# An antibody Fv against a stress responsive protein

The target is a stress responsive protein, or possibly one domain of it, with this sequence: MIKHIVFFKLEDNSEANKKFIQDKIMSMKGKIEYLKHIEVGINFSPEERAFDLALITDFESKEDLAAYAINPIHVEIVNYLKSVNTLTKVVDYEY

The binder is an antibody Fv, which starts as: VH: QITLKESGPTLVKPTQTLTLTCTVSGFSLTTRYVHWIRQPPGKALEWLGVIYNDDVKGYNAAFMSRLTITKDNSKNQVVLTMNNMDPVDTATYYCARFYWQIMSFDYWGQGTLVTVSS VL: DIQMTQSPSSLSASVGDRVTITCKASQDIFDYLAWYQQKPGKAPKLLIYDASTRATGVPDRFSGSGYGTDFTFTISSLQPEDIATYFCQQNRILKRTFGQGTKLEIK

Modelled complex:
Amino acid sequence: MIKHIVFFKLEDNSEANKKFIQDKIMSMKGKIEYLKHIEVGINFSPEERAFDLALITDFESKEDLAAYAINPIHVEIVNYLKSVNTLTKVVDYEY
Amino acid sequence: QITLKESGPTLVKPTQTLTLTCTVSGFSLTTRYVHWIRQPPGKALEWLGVIYNDDVKGYNAAFMSRLTITKDNSKNQVVLTMNNMDPVDTATYYCARFYWQIMSFDYWGQGTLVTVSS
Amino acid sequence: DIQMTQSPSSLSASVGDRVTITCKASQDIFDYLAWYQQKPGKAPKLLIYDASTRATGVPDRFSGSGYGTDFTFTISSLQPEDIATYFCQQNRILKRTFGQGTKLEIK
């Protein structure tokens, strides 16, 4: 199994905008067969080092993760997030 | 069956406070969020705002100074309060459910016409 | 703010006609656009979401297309029950905005 984790820092980090962005990312759920798990968490920690959102996804293989990277539904979400000036950090690991 | 229904006064006087209640059935307010939207006669719909969990609110800036949205998850109610009503606020007021899977409003209340006049 | 400009404002057509309505966004909204039908005295009904996907139970004669700023809604063969106002709505940002609407009448 592959875990793909992405942290987002939003330019507009109001709580209502975090909820809206969470919904936008979650709109992929059920639309990509090999995306086995998707969750989006909103950070509650007040620390300056904290990011605003965490995306957590599961795939059965590295091939499925590679397919996800170029999937049109996912690519649209990536382009949207770029359009709102989002800083991202990624961790991928096997488990 | 998913339903939403607006209730409250249909006539208010200028400067009065409007309070409308949206009562929902068939879904949880903790997982689907209700928005308020109005339609002045012969004009486009205007989005007013939304309430999420933990008292998190998103308001249209044009109404922010006089608009409050609250909810009671256990009563299945979302309440709109708008202060200092003016005749230009005459509109049909709708509550609508937003569904993140389709990023759209999939169920609407029937609406209630609120007339603001002397 | 994202302005939605819809045309025409009104349209008269015969049963069986192809009807086309356009919606233009003031900035790129990707495919984050919905189309609604509103019959006189009734609440809006969702027809199309994500610019081109029909909502559940919506007849095949209703379709949408477009990406970016220019969007089209089509009724392939107008039926008597399609008398309504049709409007678009953007979902790119938290503050939703709506087109002014197109009032559709049958000749």

Numbering is sequential along each chain and follows no antibody scheme. Binder residues are marked VH or VL, and unmarked residues belong to the target. The site comprises a helical stretch from Glu15 to Ser27, the loop residues Lys29 and Lys31, and a second helical stretch from Glu76 to Ser83.

All structures and outcomes here are computed predictions, with no binding measurements behind them. Each mutant is made from the working design, the best one so far, and compared with it.

## CDR-L3, CDR-H2 and the surface around Ala16

The first replacement is VL p.Leu94Tyr, in CDR-L3, where the leucine rests against Ala16 and Phe20. The mutant scores far below the starting design. It cannot be placed reliably on the target, so there are no new contacts to read. A tyrosine may simply be too long for this small hydrophobic patch.

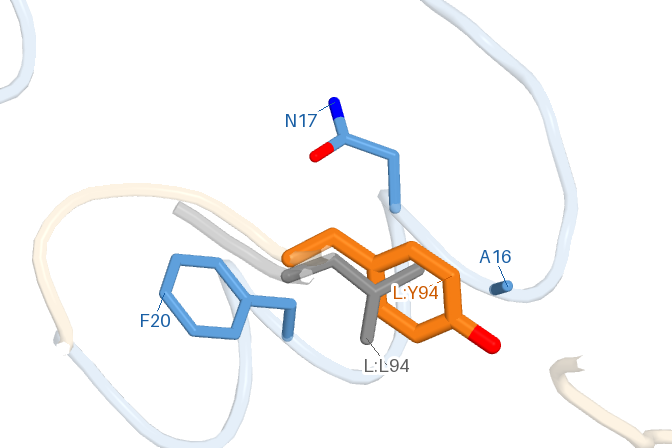
VL p.Leu94Tyr beside Ala16, Asn17 and Phe20, with the old side chain gray, the new one orange and target residues blue. Each close-up shows one of several predicted models, with close polar atoms joined by dashes; the text follows the consensus of the predictions, so the two can differ.

VH p.Gly58Ala adds a methyl group in CDR-H2, where the glycine only grazes Ala16. This is computed to be strongly unfavorable, and the binding orientation becomes uncertain. So light a contact hardly explains the loss, though the position may lack room for a side chain or need glycine's backbone freedom.

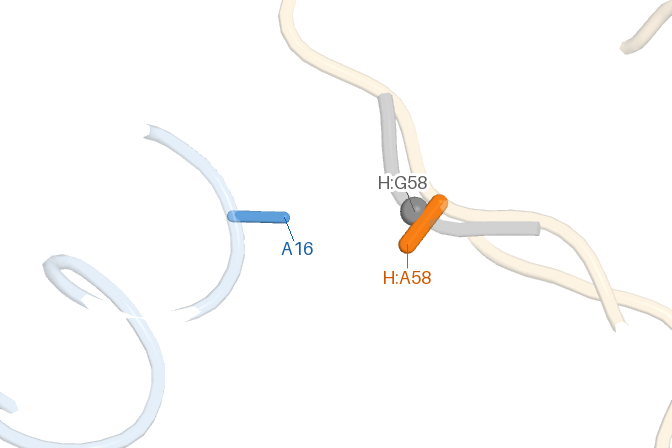
VH p.Gly58Ala, shown with Ala16.

VL p.Leu94Pro returns to the leucine that covers Ala16 and Phe20. The mutant is far inferior by the score and has no dependable placement. Proline has less reach than leucine and restricts the backbone, so it could both uncover the patch and distort CDR-L3.

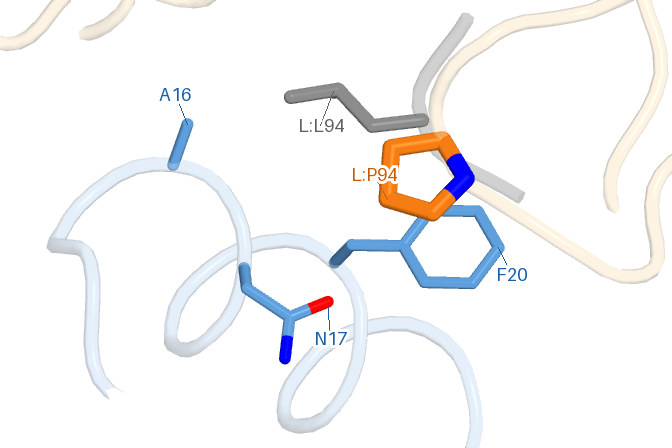
VL p.Leu94Pro near Ala16, Asn17 and Phe20.

## The VL loops along the Glu76 to Ser83 helix

VL p.Arg92Ile replaces a CDR-L3 arginine that lies against Tyr80, makes a backbone hydrogen bond with it and also hydrogen-bonds to Ser83. The replacement is predicted to be very harmful, leaving the complex poorly defined. Arginine offers a long aliphatic stem with a polar tip, and a short, branched isoleucine probably cannot do both jobs.

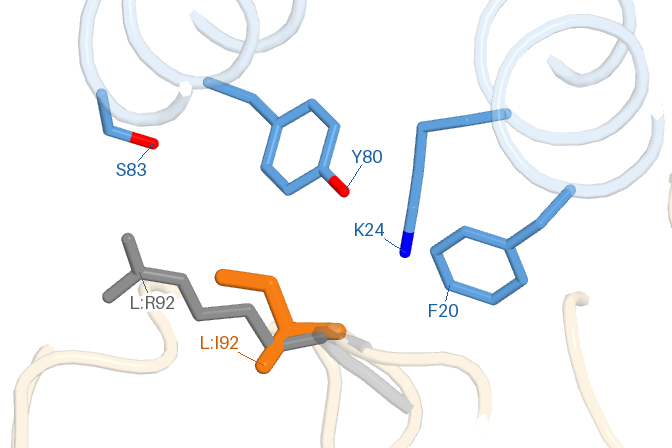
VL p.Arg92Ile laid onto the earlier design's pose, with Phe20, Lys24, Tyr80 and Ser83.

VL p.Phe30Arg + p.Arg92Trp changes that same arginine together with a CDR-L1 phenylalanine that contacts Asn79, Tyr80 and Ser83. The pair scores far below the working design, which is still the starting Fv. No trustworthy arrangement emerges. Disturbing two neighbors of Tyr80 is a plausible cause, but the loss cannot be assigned to either replacement.

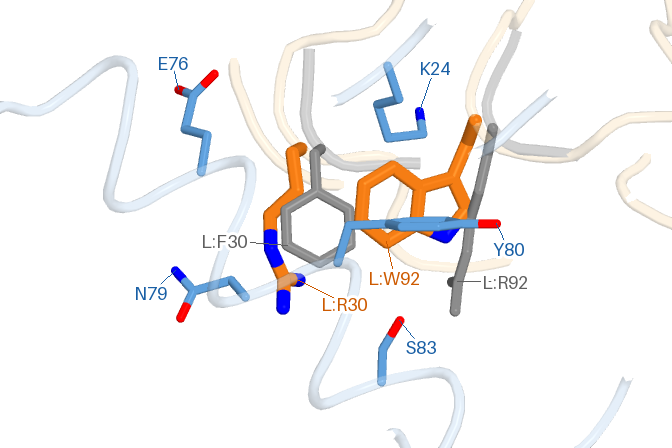
VL p.Phe30Arg + p.Arg92Trp, with Lys24, Glu76, Asn79, Tyr80 and Ser83.

VL p.Asp31Ser alters a CDR-L1 aspartate that sits close to the acidic Glu76. It is computed to be strongly favorable and becomes the working design. The serine engages Glu76 through both a side-chain and a backbone hydrogen bond. The likely explanation is that repulsion between two carboxylates gives way to a small, neutral donor that fits beside the glutamate.

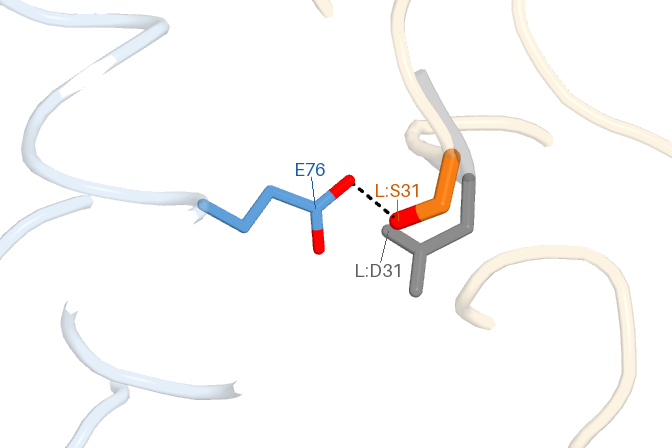
VL p.Asp31Ser opposite Glu76.

Next door, VL p.Phe30His changes the ring that now leans on Asn79 and Tyr80. This mutant scores below the working design. The histidine keeps both contacts and hydrogen-bonds to Glu76, which also gains a hydrogen bond and packing from VL Tyr67. However, Glu76 loses its bonds with VL Ser31 and its contact with VL Tyr32, so the new partners seem a poor trade for the old ones.

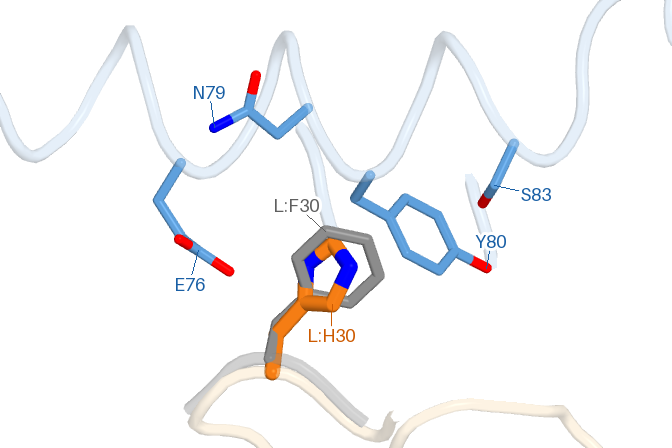
VL p.Phe30His among Glu76, Asn79, Tyr80 and Ser83.

VL p.Tyr32Phe removes the hydroxyl from a CDR-L1 ring set against Lys24, Glu76 and Tyr80. The mutant is superior by the score and is carried forward. Phenylalanine keeps the same partners, while VL Phe30 gains contact with Glu76 and, farther away, VH Asp54 forms a salt bridge with Lys19. The ring appears to be what matters, and losing the hydroxyl may let the Fv settle a little differently.

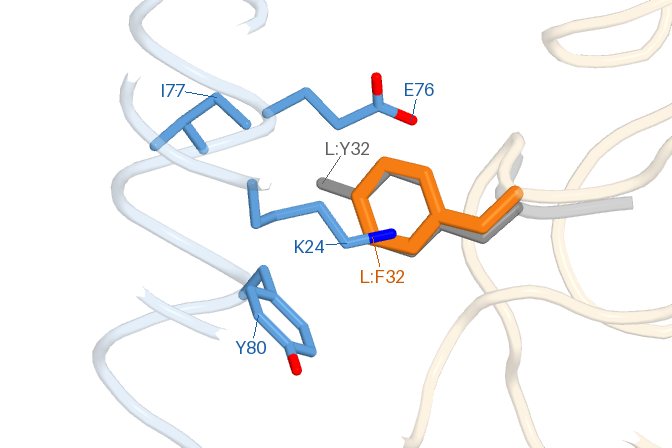
VL p.Tyr32Phe with Lys24, Glu76, Ile77 and Tyr80.

## CDR-H1

VH p.Arg32Glu reverses the charge of a residue that has no persistent contact with the target. It is predicted to be harmful. The glutamate finds no partner either, yet Lys19 loses its salt bridge with VH Asp54 and its contact with VH Val56, and the salt bridge from VL Asp50 to Lys31 also disappears. The effect looks indirect, perhaps through altered electrostatics or loop positions.

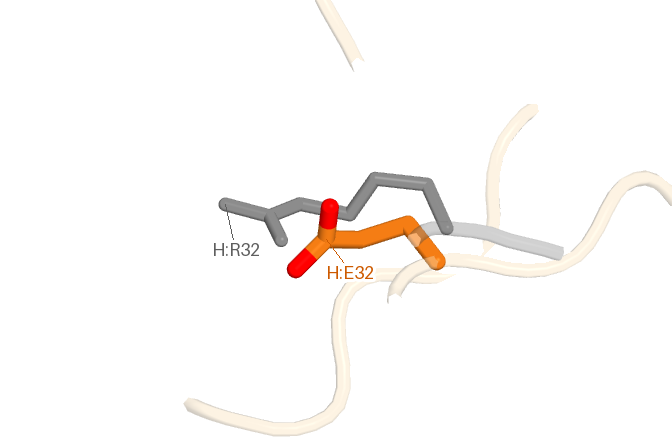
VH p.Arg32Glu, with no target residue close enough to draw.

## The VL residues facing Phe20 and Lys24

VL p.Arg96Leu replaces a CDR-L3 arginine that lies against Phe20. It is predicted to be harmless, scoring about level with the working design, and is not adopted. Leucine touches Phe20 too, which suggests that this contact needs no positive charge.

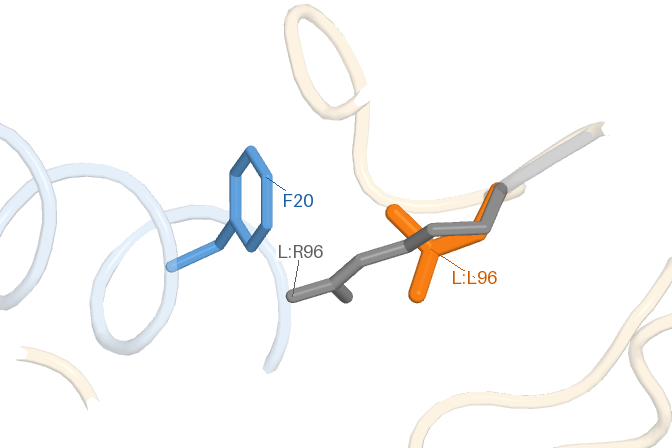
VL p.Arg96Leu next to Phe20.

VL p.Phe32Gln puts a flexible amide in place of the ring that meets Lys24, Glu76 and Tyr80. This is computed to be unfavorable. Glutamine stays against Lys24 and adds a hydrogen bond to it, but gives up Glu76 and Tyr80. That bond apparently cannot make up for an aromatic face spanning both helices.

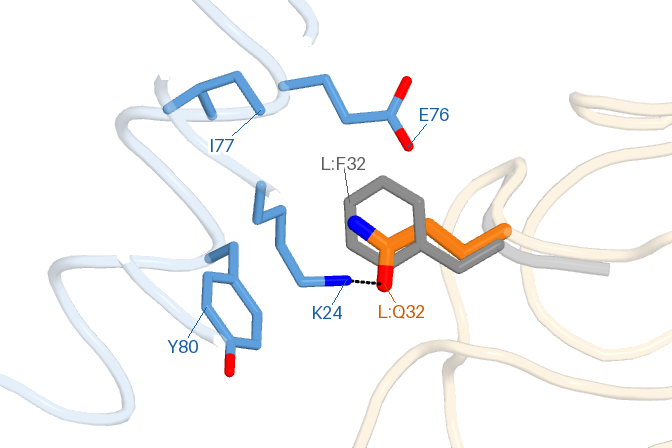
VL p.Phe32Gln, shown with Lys24, Glu76, Ile77 and Tyr80.

VL p.Ile93Thr + p.Arg96Leu changes an isoleucine that only brushes Phe20, along with the arginine that rests on it. The pair scores above the working design, and both replacements are kept. Each new residue makes only glancing contact with Phe20, so the contacts do not explain the gain. Since VL p.Arg96Leu alone changes little, the threonine probably matters, either by itself or in combination with the leucine.

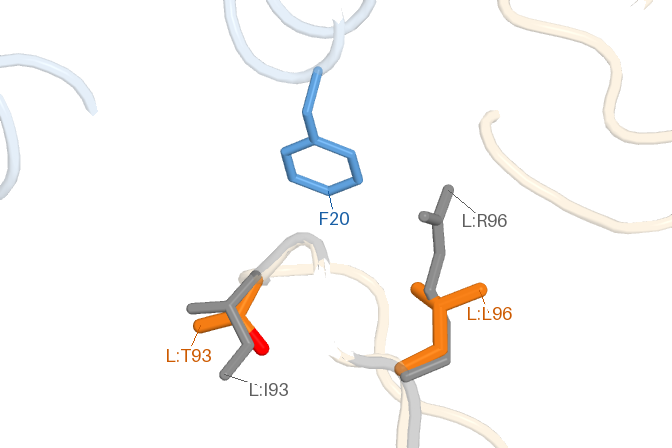
VL p.Ile93Thr + p.Arg96Leu beside Phe20.

VL p.Leu94Phe places an aromatic ring where the leucine meets Ala16 and Phe20. The mutant is inferior by the score. Phenylalanine reaches the same residues, but VH Val56 loses contact with Lys19. Taken with the tyrosine and proline mutants, this suggests that the patch selects for leucine's size and shape, and that hydrophobicity alone is not enough.

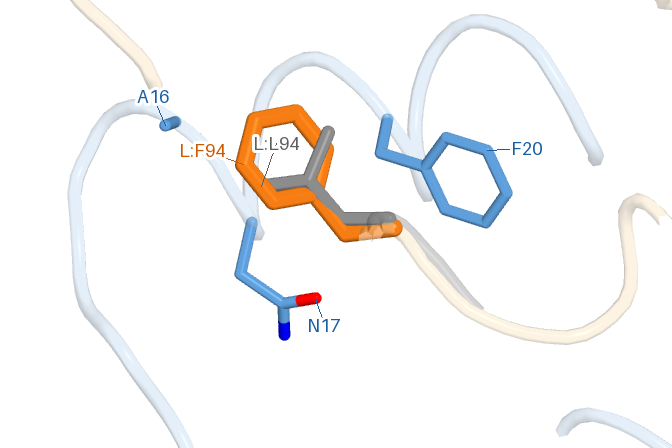
VL p.Leu94Phe with Ala16, Asn17 and Phe20.

## Polar positions near Lys19 and Glu76

VH p.Asn53Asp puts a negative charge on a CDR-H2 residue in marginal contact with Lys19. The result is essentially neutral by the score, and the working design stands. The aspartate makes no lasting target contact, VH Asp54 loses its salt bridge with Lys19, and VH Tyr33 loses its hydrogen bond and packing with Asp23. The contacts do not explain why these losses cost so little, which cautions against crediting that salt bridge for earlier outcomes.

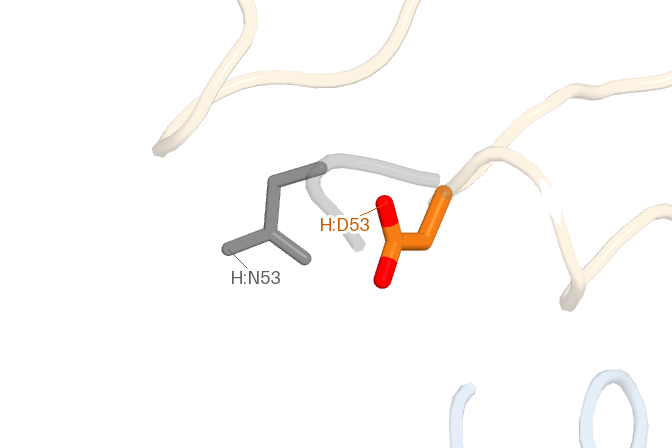
VH p.Asn53Asp, with the old binder laid onto the new pose and no target residue near enough to draw.

VL p.Ser31Asn substitutes a larger polar side chain for the serine that hydrogen-bonds to Glu76. It is predicted to be harmful. Asparagine scarcely reaches Glu76, which parts from VL Phe30 and VL Phe32 and instead touches and hydrogen-bonds to VL Tyr67, much as in the VL p.Phe30His mutant. With both aspartate and asparagine below serine, this position seems to need small size as well as neutrality.

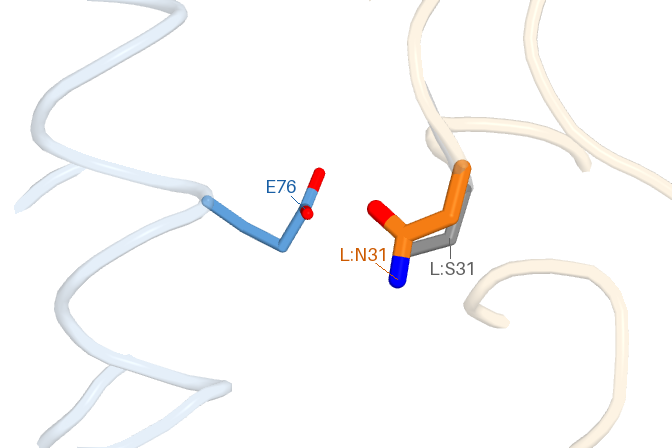
VL p.Ser31Asn near Glu76.

## The interface as a whole

The best design overall carries VL p.Asp31Ser + p.Tyr32Phe + p.Ile93Thr + p.Arg96Leu, with VH unchanged. It scores far above the start, and its interface is predicted with confidence.

Its sequence is: VH: QITLKESGPTLVKPTQTLTLTCTVSGFSLTTRYVHWIRQPPGKALEWLGVIYNDDVKGYNAAFMSRLTITKDNSKNQVVLTMNNMDPVDTATYYCARFYWQIMSFDYWGQGTLVTVSS VL: DIQMTQSPSSLSASVGDRVTITCKASQDIFSFLAWYQQKPGKAPKLLIYDASTRATGVPDRFSGSGYGTDFTFTISSLQPEDIATYFCQQNRTLKLTFGQGTKLEIK

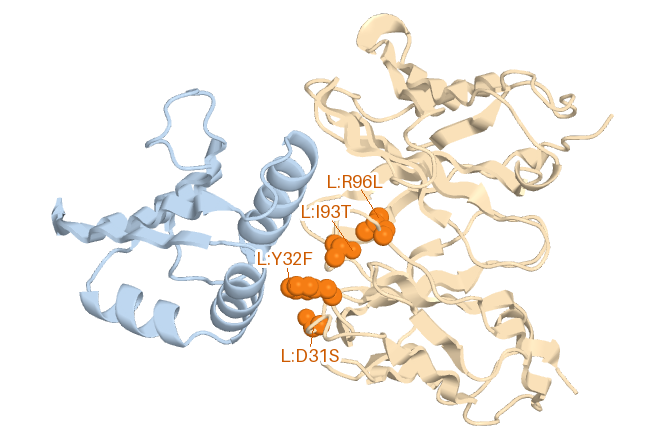
The whole final complex, with the target pale blue, the binder pale orange and the side chains that differ from the start as orange spheres.

Along the Glu76 to Ser83 helix, the predictions favor a small, neutral hydrogen-bond donor at VL position 31, flanked by phenylalanines at VL positions 30 and 32 that cover Glu76 and Tyr80. They also favor keeping VL Arg92 against Tyr80 and Ser83. Around Ala16 and Phe20, they favor leucine at VL position 94 and glycine at VH position 58. VL position 96 accepts arginine or leucine, and the pairing of VL Thr93 with VL Leu96 is preferred.

The rest of the modelled interface relies on residues that are never varied. VH Tyr52 and VH Val56 cover Ala16 and Lys19, while VH Trp100 and VH Met103 supply bulk around Asp23. Hydrogen bonds join VH Tyr33 to Asp23, VH Gln101 to the Lys29 and Lys31 loop, and VL Asn91 to Lys24. VH Asp54 and VL Asp50 pair with Lys19 and Lys31, respectively.

The predictions argue against an acid or amide at VL position 31, polar substitutes for the CDR-L1 phenylalanines, aromatics or proline at VL position 94, and charge reversal at VH Arg32. They also disfavor gaining a hydrogen bond at the expense of the packing around Glu76 and Tyr80.